The target is an FAD-binding domain-containing protein from Actinomycetes.

Target sequence: MITGLDVRYPAGDHPLAGRRVPDATLKTAHGATRVHELLHAARPVLLNLSGNTEVTAAGWTDRVDVVEARSEHDYWPVPVVGEVDAPAALLIRPDGHVAWVADADVPPDVPALRTALSTWFGPAKTVTP

Starting minibinder sequence: MKELLLRLFDLLETSVKLYLKGGDKEFVLERIHRKKRRLNNDNNLDQRAFAKRKKRFIRYAIAKLIEAAGMDEEEAEKYLKEIMRLYDAAQ

This is the structural model for those sequences.
Amino acid sequence: MITGLDVRYPAGDHPLAGRRVPDATLKTAHGATRVHELLHAARPVLLNLSGNTEVTAAGWTDRVDVVEARSEHDYWPVPVVGEVDAPAALLIRPDGHVAWVADADVPPDVPALRTALSTWFGPAKTVTP
Amino acid sequence: MKELLLRLFDLLETSVKLYLKGGDKEFVLERIHRKKRRLNNDNNLDQRAFAKRKKRFIRYAIAKLIEAAGMDEEEAEKYLKEIMRLYDAAQ
Repeated sequence: MITGLDVRYPAGDHPLAGRRVPDATLKTAHGATRVHELLHAARPVLLNLSGNTEVTAAGWTDRVDVVEARSEHDYWPVPVVGEVDAPAALLIRPDGHVAWVADADVPPDVPALRTALSTWFGPAKTVTP
Repeated sequence: MKELLLRLFDLLETSVKLYLKGGDKEFVLERIHRKKRRLNNDNNLDQRAFAKRKKRFIRYAIAKLIEAAGMDEEEAEKYLKEIMRLYDAAQ
């Protein structure tokens, strides 16, 4: 699709993309939790693990739960693949599958996040100045 | 394998210090330093898996260096090829 000089990562290249999200342990402002606890409401979750303010669901906050947390462990075990670095952020569908992931080692692909949000959850709501 | 990865990160670090400025420099240097510390300090690290997971970072750093150094397409291709040969040898 894109030449090797376009180094932005599509969501499909990351080991976590398209997989059921691992049930990693997280730390939030309200205490410890696990990733799968966030999914009990059967709503999509945008999990921000880095505090990067560019990771946002503006225009989708009516449909997507935005959760700020930190991963307790630096590595997440993934079946078959083994240990992978804890990501900087994840967009998780209600069924628990990863729709978009931000690798901790590169800036997040914000255009790809917005594409994933619109693809899975419909158009952004109109923003009025 | 550890020695080749450290040599790769040293090469990138030297180039980053020479060509990158501001936030891009800080972002890439911090990550290079963390990776070198991990390689040096974690005796249980699976170095092949580690190198594989860092390919995205290495390609990102190369792209920033190509941009900052003002390389034309031919220079960029040669540079990418040279760095990726070292990466391939390290895994």

Nothing here was measured in an experiment: all structures and effects on binding are computational predictions.

## Round 1: F27Y/R38H

Both changes fall in the binder's second helix, where F27 rests on the target loop residues D105, V106 and P107, and R38 lies against the target's Y75. The pair is computed to be unfavorable compared with the starting design, which remains the running best. The variant has no reliable binding pose. An added hydroxyl may suit the loop poorly, or histidine may be too short to replace arginine.

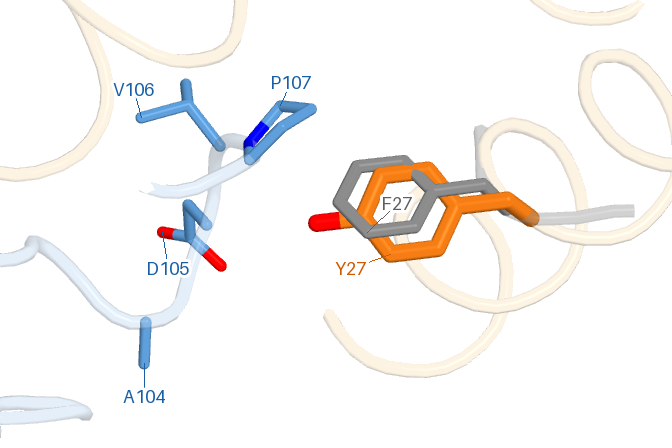
F27Y overlaid on the earlier pose beside target A104 to P107, with the old side chain gray, the new one orange and target residues blue. Throughout, dashed lines are the polar contacts of just the one model drawn; some don't hold up in repeat predictions, and the text doesn't count them.

## Round 2: F27Y/R31K

F27Y now comes with a change one turn along the helix, where R31 touches the target's D105 and hydrogen-bonds to its A104 backbone. This combination is computed to be unfavorable, and its placement is uncertain. Lysine keeps the charge but offers fewer ways to hydrogen-bond. Tyrosine at 27 is common to both setbacks, although neither isolates it.

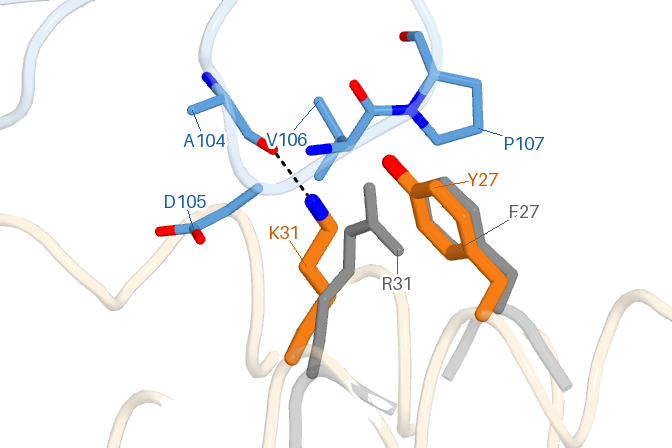
F27Y/R31K beside target A104, D105, V106 and P107.

## Round 3: L45F/R56E/Y60W

Binder L45 sits in a loop with no lasting target contact. In the third helix, R56 lies against the target's Y9 and D13, and Y60 against its V106 and P107. The three changes are computed to be unfavorable, leaving no dependable pose. Glutamate could be repelled by D13, and tryptophan could crowd the space that tyrosine fills.

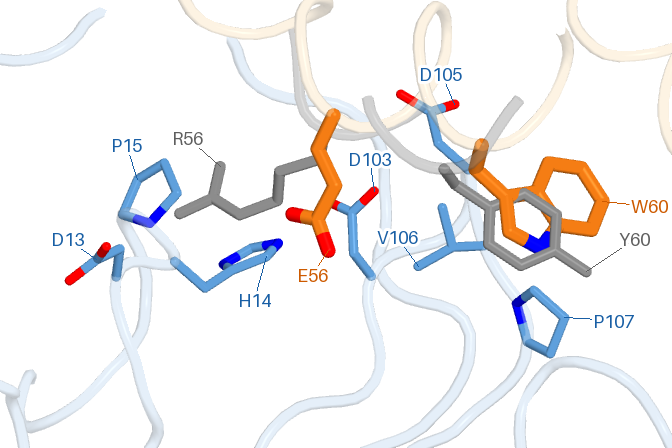
R56E/Y60W with target D13 to P15, D103 and D105 to P107.

## Round 4: K35R/R38S

On the second helix, K35 forms a salt bridge with the target's D105, while R38 leans on its Y75. Replacing both is computed to be strongly unfavorable. No pose can be trusted, so the cause is open, but serine gives up both the reach and the charge of R38, and arginine may fit position 35 poorly.

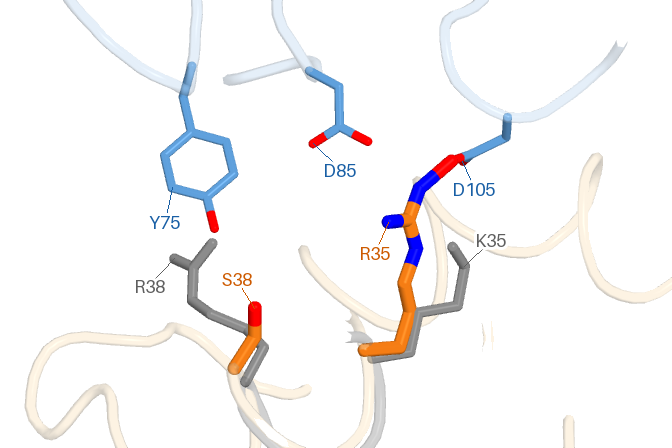
K35R/R38S with target Y75, D85 and D105.

## Round 5: K52R

K52, in the binder's third helix, has no persistent contact with the target. The change is computed to be neutral, and the starting design stays the running best. Arginine makes no lasting contact either, so the target presumably sees much the same charge.

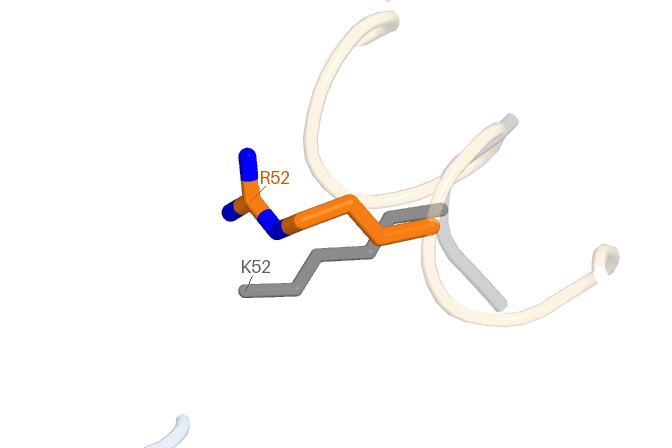
K52R, with no target residue near enough to draw.

## Round 6: R53N/I62V

Within the third helix, R53 only grazes the target's strand residues E83 and V84, and I62 has no regular partner on the target. Together the changes are computed to be favorable, and the variant becomes the running best.

N53 settles against V84, while V62 stays out of contact. Binder Y60 picks up the target's Y9, though binder K54 loses its salt bridge to D105. A compact amide may nestle against the strand more easily than arginine, but a contribution from I62V cannot be excluded.

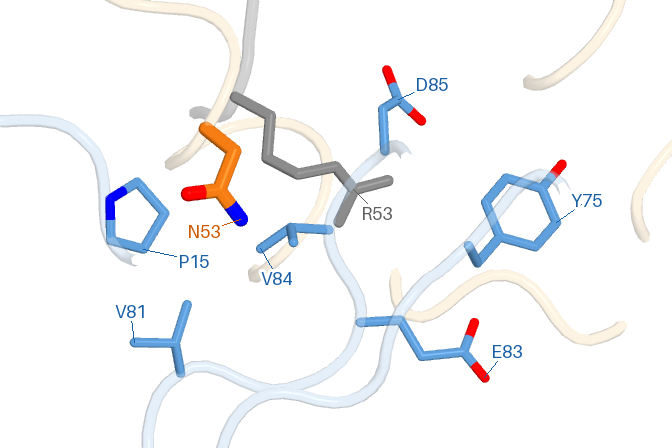
R53N with target P15, Y75, V81 and E83 to D85.

## Round 7: K35N/K54I/R59Q

In the running best, binder K35, K54 and R59 form salt bridges with the target's D105, D85 and D6, respectively. Computed to be strongly unfavorable, the triple change is dropped. It yields no credible pose. Removing so much positive charge opposite an acidic surface is a likely cause, though the cost cannot be assigned to one position.

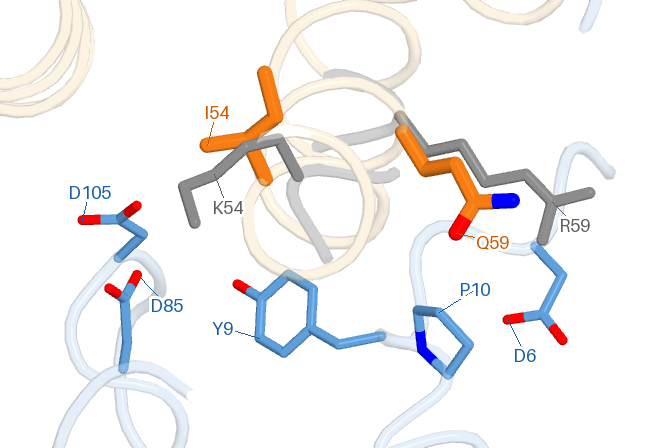
R59Q/K54I with target D6, Y9, P10, D85 and D105.

## Round 8: K35H/A63L/L65I

Binder K35 pairs with the target's D105. On the third helix, A63 touches the target's V7, and L65 has no stable contact. This set is computed to be favorable and is carried forward.

The pose shifts: H35 only brushes D105, and neither L63 nor I65 holds a contact, but binder R31 and K54 now form salt bridges with D105. The gain may come from that repositioning. Lysine at 35 appears dispensable when other basic residues serve the same aspartate.

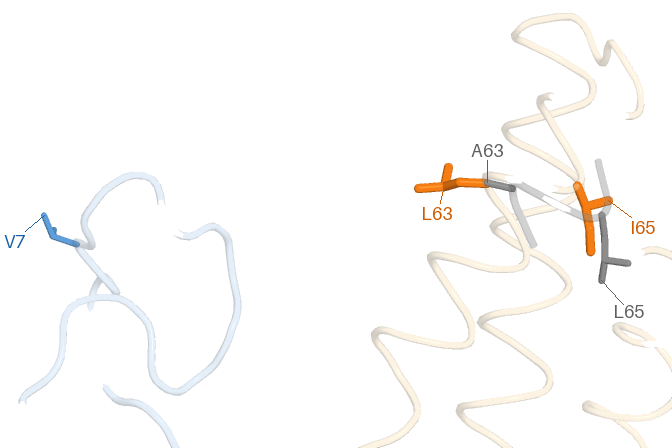
A63L/L65I with target V7.

## Round 9: M84E

M84 lies in the binder's fourth helix and makes no consistent target contact. Its replacement is computed to be favorable, giving a new running best.

E84 has no steady partner at this stage either, yet the pose moves again. Binder R34 gains a salt bridge with the target's D105, and binder R59 and L63 come to rest on its V7. The benefit appears indirect, and the contacts do not explain how glutamate brings it about.

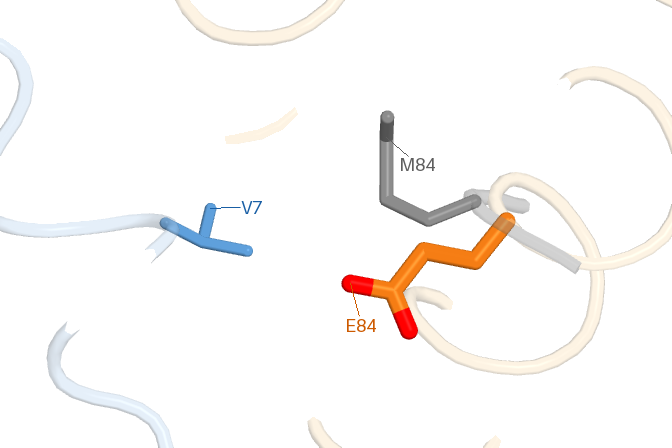
M84E near target V7, with the old binder overlaid on the new pose.

## Round 10: N53K/F57R

Binder N53 now hydrogen-bonds to the backbone of the target's E83 and D85 and lies against V84 and D85. One turn on, binder F57 covers the target's D105. The two changes are computed to be strongly unfavorable, with no convincing pose. Even on an acidic target, extra positive charge apparently cannot stand in for a fitted amide and an aromatic face.

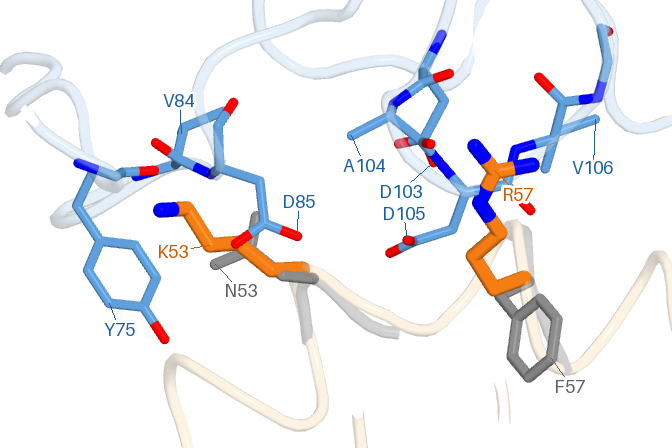
N53K/F57R overlaid on the earlier pose, with target D74, Y75, V84, D85 and D103 to P107.

## Round 11: N40Q

N40, in the binder's second helix, makes no sustained contact with the target. Lengthening it is computed to be neutral, so the running best stands. Q40 also stays clear, probably leaving the extra methylene little to affect.

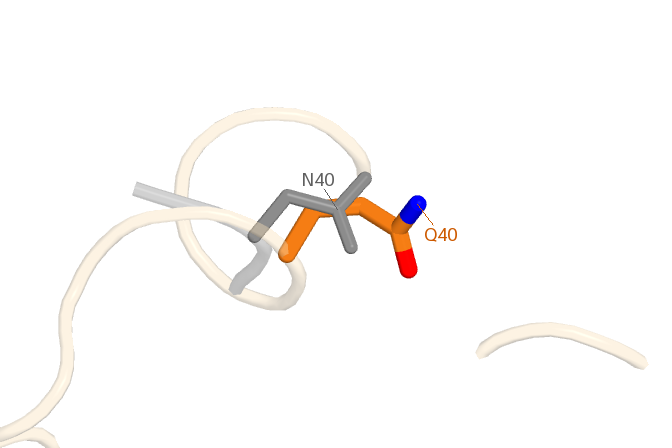
N40Q, with no target residue within drawing range.

## Round 12: A49M/K52R

On the third helix, A49 just reaches the target's E83, while K52 has no firm contact. The pair is computed to be favorable, and both changes join the running best.

M49 stretches across the target's Y75 and E83, and R52 lightly touches V81 and E83. Methionine's flexible, nonpolar chain plausibly covers strand surface that alanine leaves bare. It is the likelier contributor, since K52R alone was neutral in an earlier design.

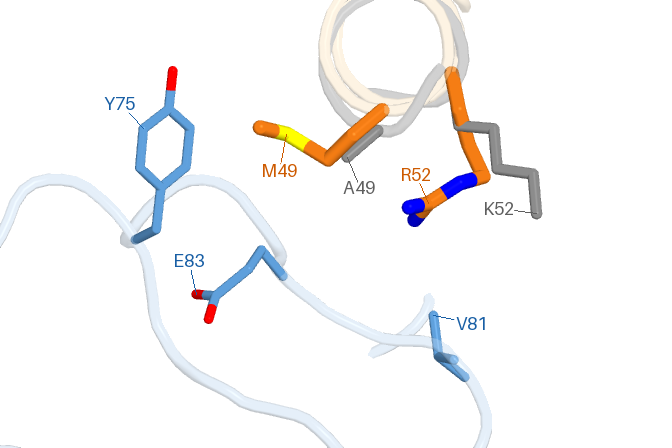
A49M/K52R with target Y75, V81 and E83.

## Round 13: R31V/I58L/E77Q

Binder R31 lies against the target's D105 and forms a salt bridge with it. I58, on the third helix, touches the target's L5, and E77, on the fourth, skims its M1. These changes are computed to be strongly unfavorable.

V31 still touches D105 but cannot pair with its charge. L58 keeps L5, Q77 loses M1, and binder R56 leaves the target's D13. The missing salt bridge is the most evident suspect, although it is not tested alone.

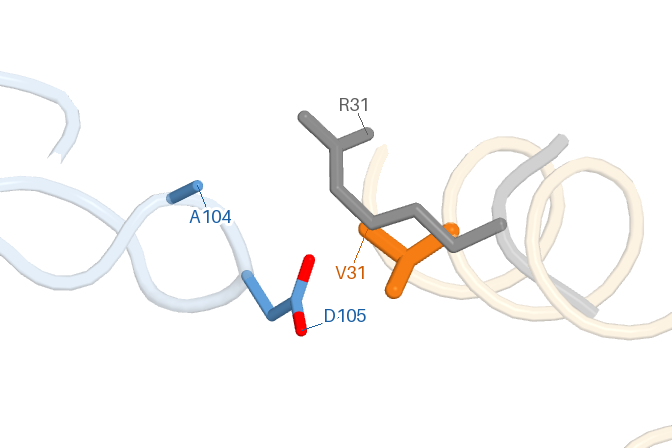
R31V beside target A104 and D105.

## Round 14: N53Y/K55Y/E84S

Binder N53 holds the target's strand backbone at E83 and D85, K55 touches the target's L5 and pairs with D6, and E84 now rests on its T3. The variant is computed to be strongly unfavorable.

New contacts do form. Y53 hydrogen-bonds to the target's H14 and touches P15 and V84. Y55 lies on L5, P10 and A11 and bonds to the D6 and Y9 backbone, while S84 grazes L5. Binder R34, R38 and M49 find new partners in D85, the E83 backbone and V81, but R38 loses D74 and Y75, and M49 loses Y75. These gains seem not to repay the loss of the Y75 patch and the asparagine's backbone bonds.

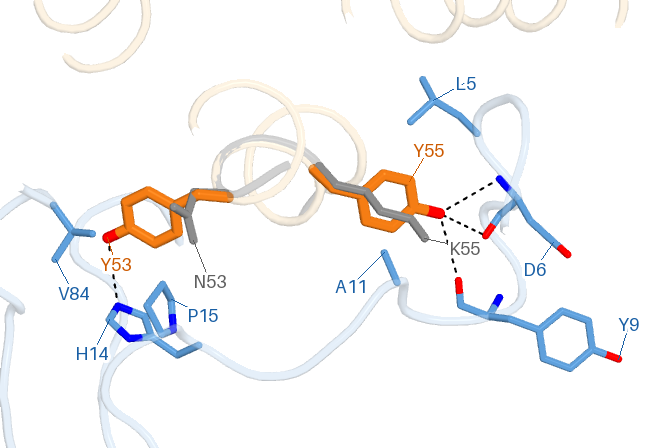
N53Y/K55Y with target L5, D6, Y9, A11, H14, P15 and V84, the old binder overlaid on the new pose.

## Round 15: R38K

Binder R38 forms a salt bridge with the target's D74 and both hydrogen-bonds to and lies along its Y75. The swap is computed to be neutral and is not kept. K38 retains only a glancing touch on Y75. The contacts do not explain this tolerance, though a long, positive side chain may suffice here.

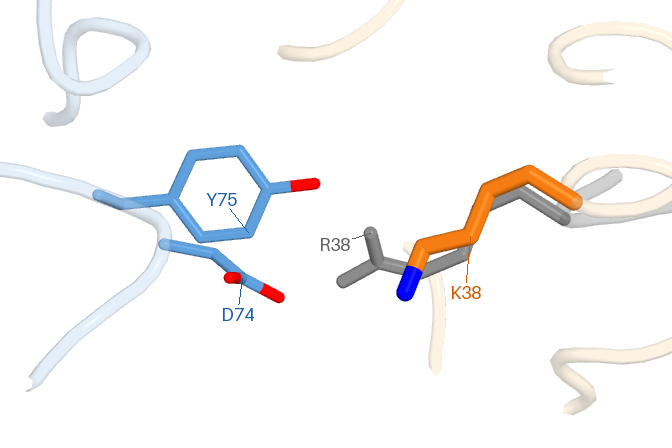
R38K with target D74 and Y75.

## Round 16: K55R/R59Y/E84L

All three binder residues face the target's N-terminal loop. K55 touches L5 and pairs with D6; R59 bonds to the L5 backbone, lies on V7 and P10 and pairs with D13; E84 touches T3. The overall effect is computed to be neutral, leaving the running best in place.

In a shifted pose, R55 bonds to the P10 and A11 backbone. Y59 lies on D6 and Y9 to A11, bonding to the Y9 backbone, and L84 touches Y9. Binder E77 engages the target's L5, R8 and Y9, while binder R56 loses contact with D13 and D103. This loop seems to accept alternative arrangements, with gains offsetting losses.

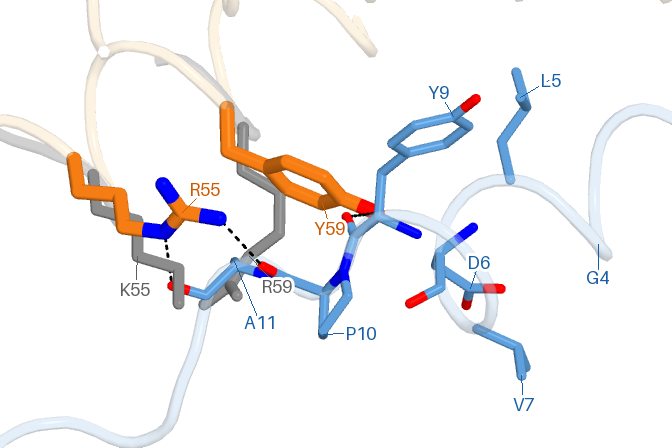
R59Y/K55R with target G4 to V7 and Y9 to A11.

## Round 17: R34H

R34, on the binder's second helix, forms a salt bridge with the target's D105. This single change is computed to be strongly unfavorable.

H34 makes no lasting contact. Binder R31 no longer lies against D105, and binder R56 lifts off D13 and D103. Shorter and mostly uncharged, histidine probably cannot sustain a salt bridge that also steadies other parts of the interface.

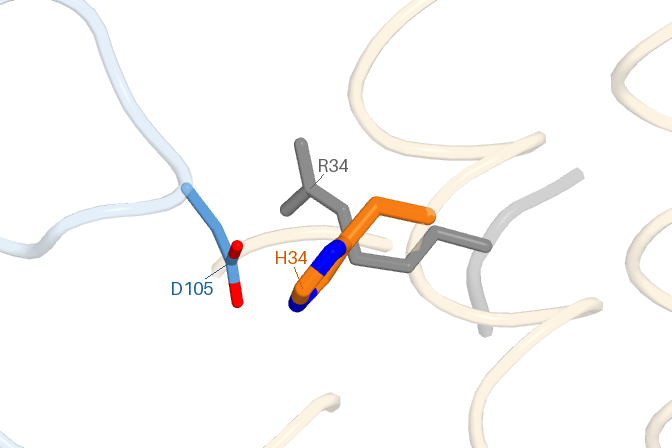
R34H with target D105.

## What the predictions favor

The best design is that of round 12, carrying K35H/A49M/K52R/R53N/I62V/A63L/L65I/M84E. It is computed to be far more favorable than the start, and its interface is predicted with confidence.

Final sequence: MKELLLRLFDLLETSVKLYLKGGDKEFVLERIHRHKRRLNNDNNLDQRMFARNKKRFIRYAVLKIIEAAGMDEEEAEKYLKEIERLYDAAQ

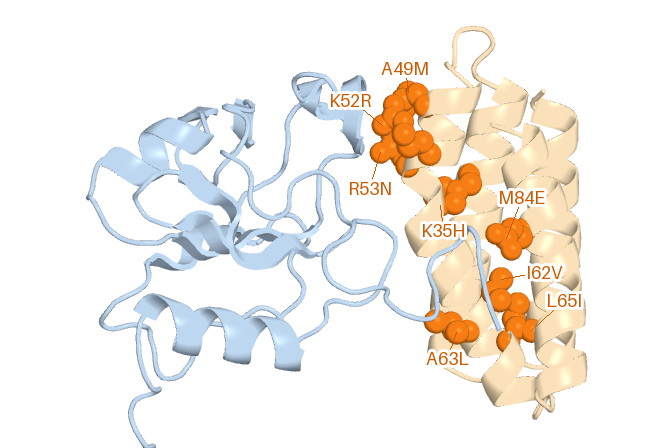
The final complex, with the target pale blue, the binder pale orange and side chains that differ from the start as orange spheres.

The predictions favor long, basic side chains facing the target's aspartates. Binder R31, R34 and K54 surround D105, with K54 also reaching D85 and R56 pairing with D103. The evidence is most direct for R34. Binder F27, F57 and Y60 add aromatic cover over the target's D105 to P107.

Along the target's strands, the favored binder has a compact hydrogen-bonding asparagine at 53, a long nonpolar residue at 49, and arginine or lysine at 38. At the target's N-terminal loop, binder I58, L63 and Y87 meet L5 and V7, while K55 and R59 pair with D6 and D13, though other arrangements do about as well. Glutamate at binder position 84 is preferred to methionine.

The main thing to avoid is removing charge at binder positions 31, 34 or 54, or placing an acid at 56. Long or bulky residues at 53, short ones at 38 and replacements of the aromatics at 27, 57 and 60 also warrant caution, although these were tested only in combination. Additional contacts bring no assured gain in predicted binding when they displace established ones.